Editing a minibinder against a ubiquitin-like domain protein

The target, a ubiquitin-like domain-containing protein from Sphaerosporella brunnea: MGKNQRSTPPDGADIVVVITAHGLIDPMTIRVPAGETLQWLCYLLAHEFGIVSDHIVFIDEEGNSLPPMNHRVANLCYHGLQYQQFPRGWGYRFEAVIDE

The starting design, a minibinder of 71 residues: SLTEEQKQAVKNLKSSLFMAKYGADEEDRKEYKKKAKENYAIAKELLGDKAVQELEEKLKATGLLDKDILN

Predicted starting complex, target first:
């Protein structure tokens, strides 16, 4: 087993999130400021897309719901998501399910 | 109500505007500004005058619509 230098985010690091959704041609790749929660991301998406935030659900690649919205995005590695490298930096990939 | 083609055009426009504003790096934001202009032209062609005016008003209200993208 090699060194595990990138299994968890460094303290204070911004987190890349790669967000897929049904009907999107490309994933939305954004940078989440350190300390922000899934709720912050949910409100950002809801506000900017003009939809009701209660209709947004985040799910992992296996189809399971992510942890409650008050969890920090940085801590998703403790809830079954892999902290991994993407072209725009280290972070997570998950799906947003939006009921319009 | 909108047709499925019109709905897809609106979705494409909204996502490209979102990426133009919030994309992870500057190169993505620049690329998605260009895509948003293209998507805006497609949406205008498909939606008709009344629906385009309503869409513009909603996008300005949410902050997604940027004058630089439209001009």
């Amino acid at each position: 087993m090699g060194k595990n230098q990138r299994s968890t985010p460094p303290d204070g690091a911004d987190i890349v999130v790669v967000i897929t959704a049904h009907g999107l041609i490309d994933p939305m790749t954004i940078r989440v400021p350190a300390g922000e929660t899934l709720q912050w991301l949910c409100y950002l998406l809801a506000h900017e897309f003009g939809i009701v935030s209660d209709h947004i659900v985040f799910i992992d690649e296996e189809g399971n719901s992510l942890p409650p919205m008050n969890h920090r995005v940085a801590n998703l590695c403790y809830h079954g998501l892999q902290y991994q490298q993407f072209p725009r930096g280290w972070g997570y990939r998950f799906e947003a399910v939006i009921d319009e | 109500s909108l047709t499925e083609e019109q709905k897809q055009a609106v979705k494409n426009l909204k996502s490209s505007l979102f990426m133009a504003k919030y994309g992870a790096d500057e190169e993505d934001r620049k690329e998605y500004k260009k895509k948003a202009k293209e998507n805006y032209a497609i949406a205008k062609e498909l939606l008709g005058d009344k629906a385009v005016q309503e869409l513009e008003e909603k996008l300005k209200a949410t902050g997604l619509l940027d004058k630089d993208i439209l001009n």

The site on the target included a nonpolar patch formed by strand residues Met28 and Ile30 and helix residues Leu44, Leu45 and Phe49, with Glu48 alongside. The loop from His22 to Pro27 and a separate loop bearing Arg88 also bordered the binder. The binder presented its first helix, the following loop, part of its second helix and residues near its C-terminus.

All structures and outcomes here were computed, and none was measured in an experiment. Each trial made one edit to the parent, meaning the best design up to that point.

The first trial was Phe18His, and predicted binding showed a large loss relative to the parent. Phe18, in the binder's first helix, had rested against the target's Met28, Ile30, Leu44, Leu45, Glu48 and Phe49. With histidine, the binder could not be placed reliably on the target. A smaller, polar ring probably suited this mostly greasy patch poorly.

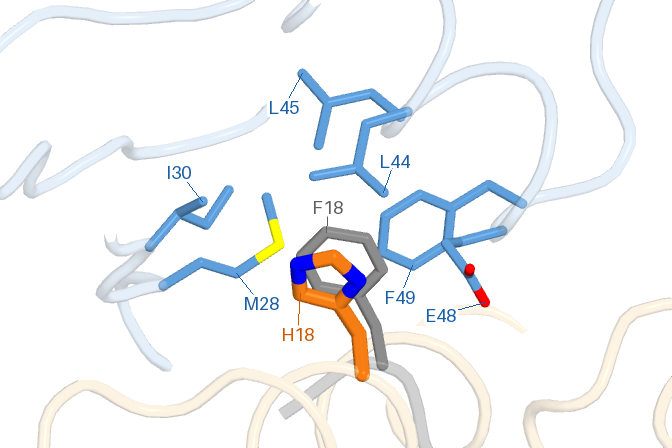
Phe18His is shown with the old side chain in gray, the new one in orange, and target residues Met28, Ile30, Leu44, Leu45, Glu48 and Phe49 in blue. These views use one predicted model apiece and draw its polar contacts as dashes; only those that persist from model to model count as bonds in the text.

The Tyr22Ile variant was expected to bind far more weakly than the parent. One helical turn beyond Phe18, the binder's tyrosine had leaned on the target's Leu44 and Glu48 and hydrogen-bonded to the glutamate. The variant gave no trustworthy complex. Isoleucine is shorter and has no polar tip, so it presumably could not engage the carboxylate.

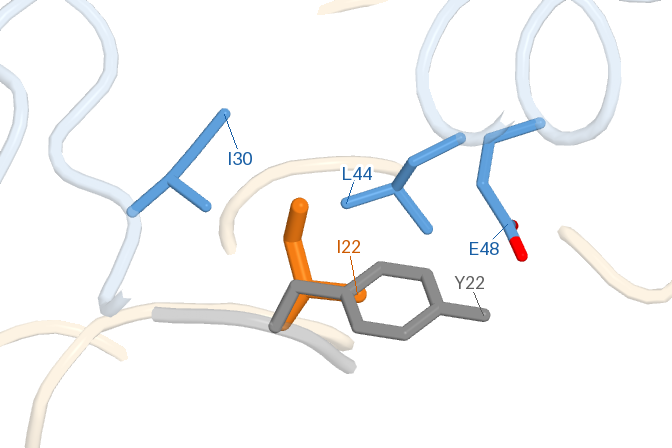
Tyr22Ile is shown near target residues Ile30, Leu44 and Glu48.

Asp28Gln was predicted to reduce affinity sharply compared with the parent. Asp28, in the binder's second helix, had touched the target's Arg88 and formed a salt bridge with it. With glutamine, the binding arrangement became uncertain. The edit both removed the charge and lengthened the side chain, and either change could have mattered.

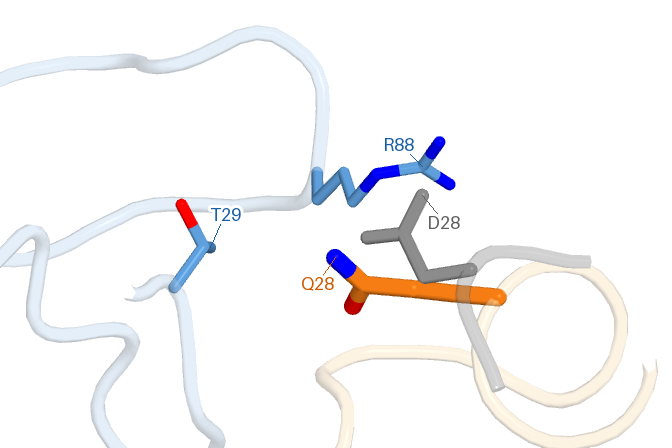
Asp28Gln is shown with target residues Thr29 and Arg88.

For Phe18Tyr, the computed result was a large loss of binding against the parent. Tyrosine kept the aromatic ring that had sat among the target's Met28, Ile30, Leu45 and Phe49, yet no dependable complex emerged. Its added hydroxyl may have lacked room or a hydrogen-bonding partner. Together with the histidine trial, this suggested a snug site that favored a wholly nonpolar ring.

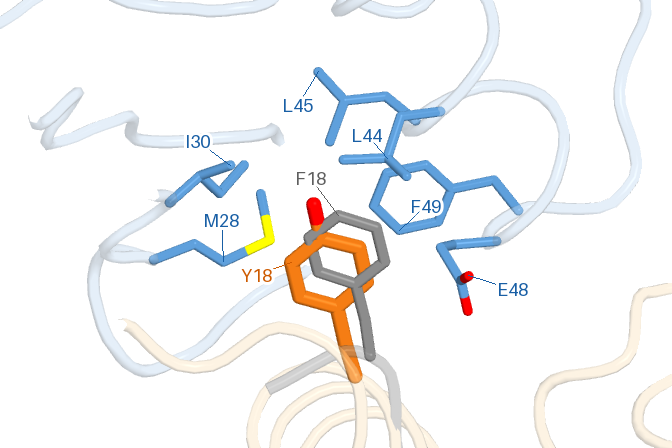
Phe18Tyr is shown among target residues Met28, Ile30, Leu44, Leu45, Glu48 and Phe49.

The Tyr22Arg variant was expected to bind about as well as the parent, which stayed in place. Arginine gave up the tyrosine's packing against the target's Leu44 and Glu48 but replaced the hydrogen bond to Glu48 with a salt bridge. Since isoleucine had fared so poorly, the useful feature here seemed to be a long side chain with a polar end able to meet that glutamate.

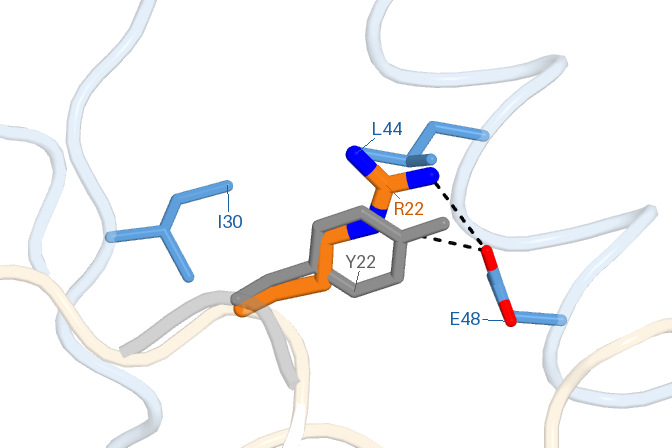
Tyr22Arg is shown near target residues Ile30, Leu44 and Glu48.

Asp25Lys was predicted to cut affinity far below the parent's. Asp25, in the loop after the binder's first helix, had lain against the target's Arg88 in a salt bridge. The lysine variant could not be positioned with confidence. Reversing the charge likely turned an attraction to the arginine into repulsion.

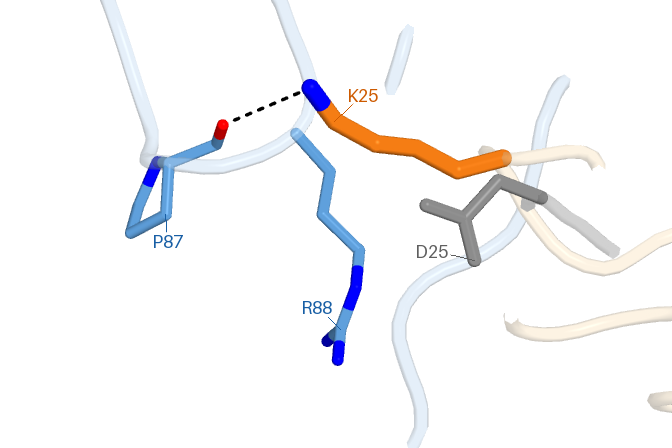
Asp25Lys is shown beside target residues Pro87 and Arg88.

With Thr62Asn, modelled binding came out level with the parent, and the edit was not kept. Thr62, in the binder's third helix, had touched the target's Glu48. Asn62 instead made a hydrogen bond through its backbone to the target's His47. One peripheral contact had apparently been traded for another of similar worth.

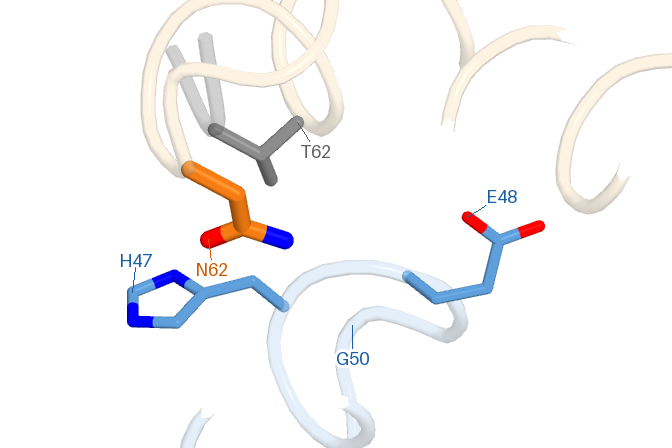
Thr62Asn is shown with target residues His47, Glu48 and Gly50.

The Leu64Ile variant was expected to bind more strongly than the parent, and it became the new parent. Leu64, in a loop near the binder's C-terminus, had packed against the target's Glu48. Isoleucine kept that contact and added a hydrogen bond from its backbone to the same residue. Branching closer to the main chain may have settled the loop in a more favorable position.

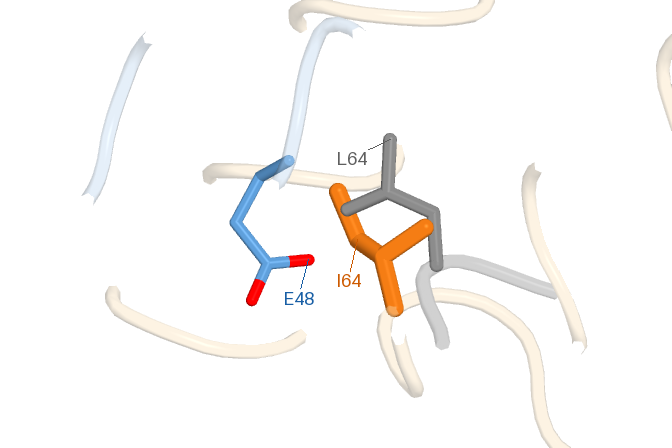
Leu64Ile is shown next to target residue Glu48.

Lys11Gln was predicted to preserve affinity, so the Leu64Ile parent remained. In that parent, Lys11 of the binder's first helix hydrogen-bonded to the backbone of the target's His22 and lay along Gly23 and Leu24. Glutamine retained only the Leu24 contact. Neither the positive charge nor the hydrogen bond appeared to contribute much.

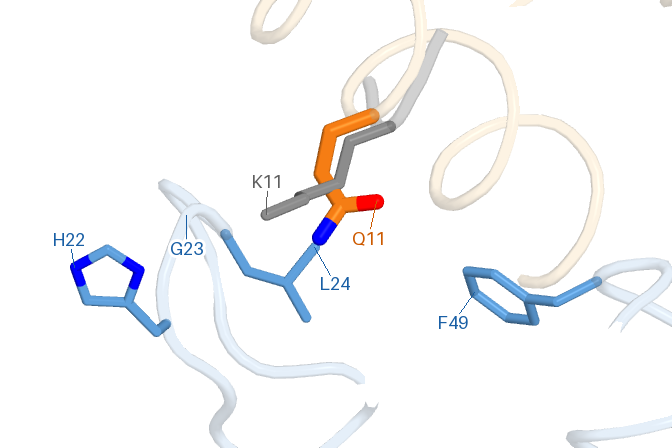
Lys11Gln is shown with target residues His22, Gly23, Leu24 and Phe49.

For Thr62Gly, the predicted result was again parity with the parent, which was retained. The binder's Thr62 now rested on the target's His47, and glycine replaced that contact with a hydrogen bond from its own backbone, as asparagine had done. Elsewhere, the binder's Ser15 came into contact with the target's Met28. A position that tolerated losing its entire side chain probably carried little of the interface.

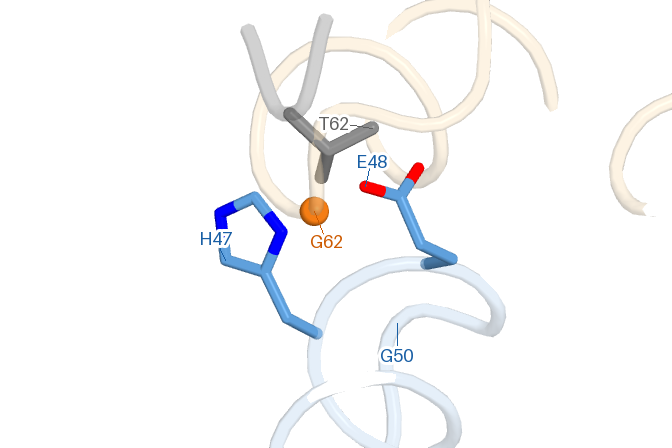
Thr62Gly is shown with target residues His47, Glu48 and Gly50.

The Ala24Gln variant was expected to bind much more weakly than the parent. Ala24, in the loop after the binder's first helix, had nestled against the target's Thr29, Ile30 and Arg88, with its backbone hydrogen-bonded to the backbone of Thr29 and to Arg31. Glutamine touched Ile30, Arg31 and Arg88 and bonded to the Arg88 backbone, but both original hydrogen bonds vanished.

The binder's Asp25 also stopped packing on Arg88, and Ile64 lost its hydrogen bond to the target's Glu48. New contacts from binder Gln8 to target Gly23 and from binder Lys21 to Glu48 did not compensate. The larger side chain probably pushed the loop away from the target's strand.

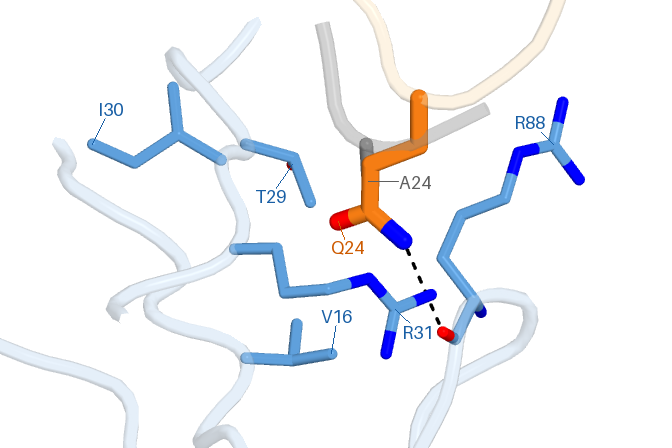
Ala24Gln is shown among target residues Val16, Thr29, Ile30, Arg31 and Arg88.

Asp28Glu was predicted to lower affinity greatly compared with the parent. Both the old and the new side chain formed a salt bridge with the target's Arg88, so the contacts did not explain the loss. Glutamate and glutamine are each one carbon longer than aspartate, and their shared outcome suggested that length mattered here even with the charge intact.

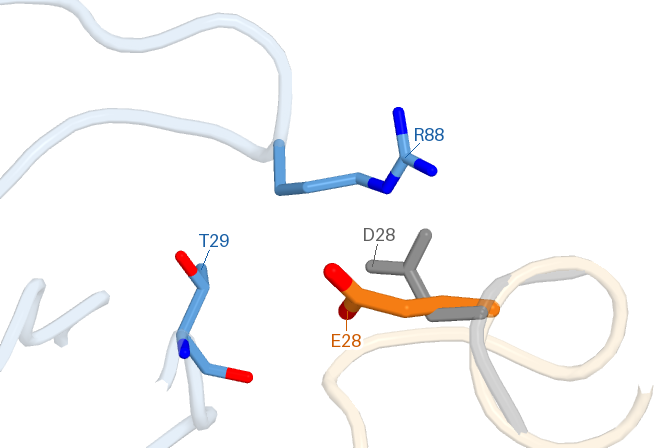
Asp28Glu is shown with target residues Thr29 and Arg88.

With Lys14Leu, computed binding fell far short of the parent. Lys14, in the binder's first helix, had stretched along the target's Phe49, hydrogen-bonded to its backbone and formed a salt bridge with the target's Glu100. The leucine variant yielded no reliable placement. Leucine could supply a greasy surface, but the lost reach and charged tip were presumably important.

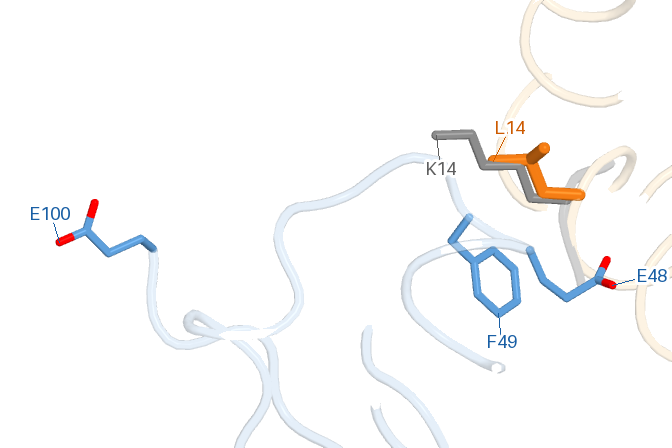
Lys14Leu is shown near target residues Glu48, Phe49 and Glu100.

The Gln8Met variant was expected to bind more tightly than the parent and took its place, carrying Ile64 forward. Gln8, early in the binder's first helix, had hydrogen-bonded to the backbone of the target's Gly23. Methionine instead packed against His22 and Gly23. Meanwhile the binder's Asn12 gained hydrogen bonds to the backbone of the target's Gly23 and Ile25 and touched Leu24, while binder Lys11 lost contact with Gly23. The benefit may have come partly from this neighboring rearrangement, which seated the helix against the target's loop.

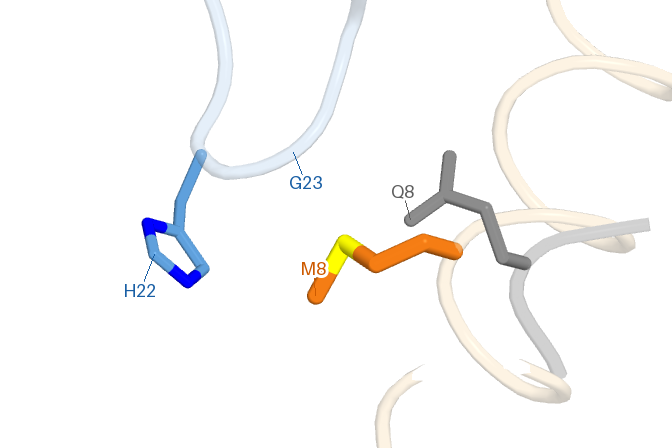
Gln8Met is shown beside target residues His22 and Gly23.

Ser15Ala was predicted to leave affinity about unchanged, and the parent stayed. Ser15, midway along the binder's first helix, touched the target's Leu24 and Met28, and alanine did the same. The hydroxyl seemed dispensable, with either small residue fitting against these nonpolar neighbors.

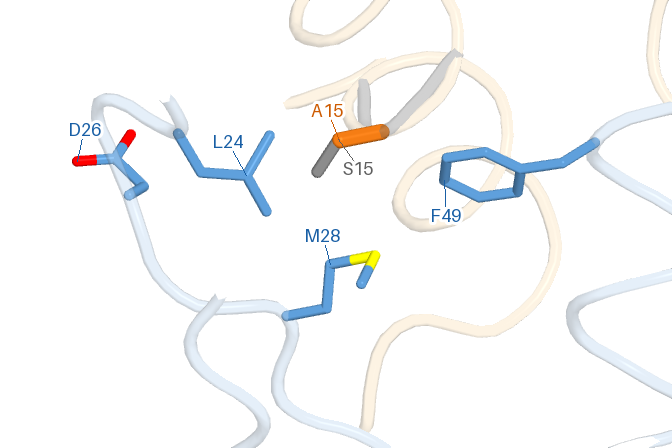
Ser15Ala is shown with target residues Leu24, Asp26, Met28 and Phe49.

For Ser15Pro, the prediction was a loss of binding relative to the parent. Proline kept the contacts with the target's Leu24 and Met28 and added Phe49, and the binder's Lys58 newly touched the target's Glu48 and bonded to its backbone. However, binder Met8 shifted from the target's His22 and Gly23 to Ile25, and binder Lys11 lost its hydrogen bond to His22. Proline lacks the backbone hydrogen that a helix needs, so it may have distorted this one enough to outweigh the new contacts.

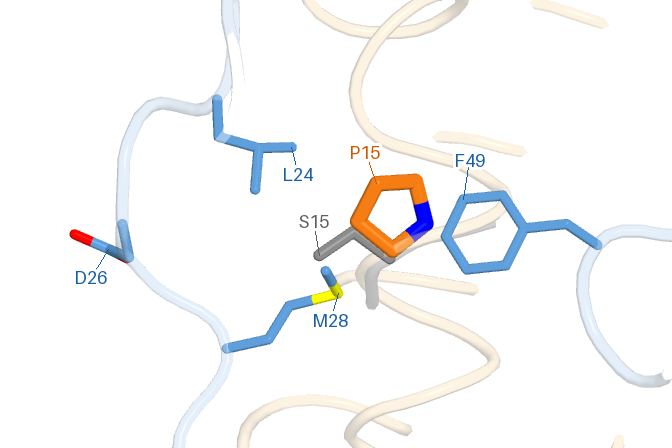
Ser15Pro is shown with target residues Leu24, Asp26, Met28 and Phe49.

The Asp25Trp variant was expected to bind on a par with the parent and was not carried forward. Tryptophan lay against the target's Arg88 without the aspartate's salt bridge. The binder's Glu27 formed a salt bridge with that arginine instead, while Ala24 lost touch with it. An aromatic ring can sit favorably on arginine, and the nearby acid may have compensated too. Position 25 thus tolerated a neutral ring, although it had not tolerated lysine's positive charge.

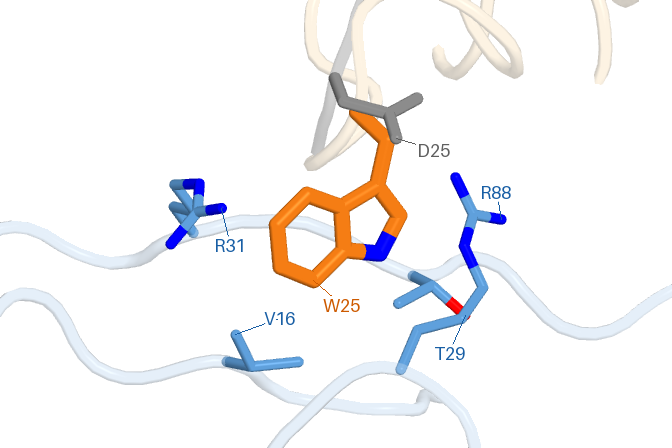
Asp25Trp is shown near target residues Val16, Thr29, Arg31 and Arg88.

The best design overall was Gln8Met + Leu64Ile, which was predicted to bind better than the starting design and had a confidently modelled interface. Its Ile64 still packed on the target's Glu48, though the hydrogen bond seen when that edit was introduced was absent.

The final sequence: SLTEEQKMAVKNLKSSLFMAKYGADEEDRKEYKKKAKENYAIAKELLGDKAVQELEEKLKATGILDKDILN

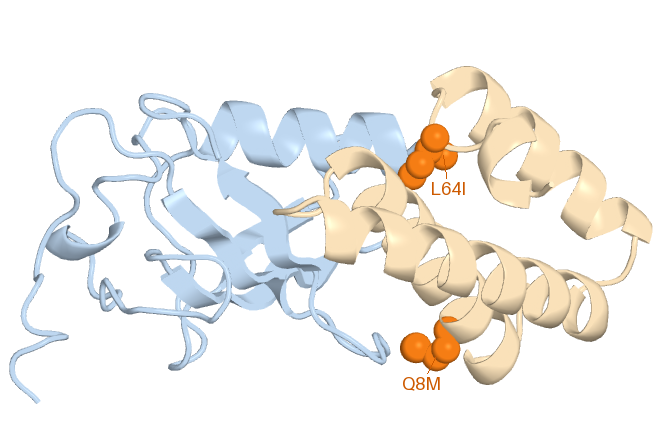
The whole final complex is shown with the target in pale blue, the binder in pale orange and the side chains that differ from the start as orange spheres.

Against this target, the predictions favored a first helix that placed Phe18 on the nonpolar patch and Lys14 within reach of the target's Phe49 and Glu100. Binder position 22 needed a long side chain with a polar end, tyrosine or arginine, facing the target's Glu48. Small Ala24 allowed the binder's loop to pair with the target's strand at Thr29. Beside the target's Arg88, binder position 28 preferred aspartate specifically, while position 25 accepted aspartate or tryptophan.

The predicted gains came at the edges, from methionine at binder position 8 and isoleucine at 64. Positions 11 and 62 tolerated the substitutions tried, and position 15 took serine or alanine. The predictions argued against a polar ring at binder position 18, shorter nonpolar side chains at 14 or 22, bulk at 24, a positive charge at 25, extra length at 28 and proline at 15.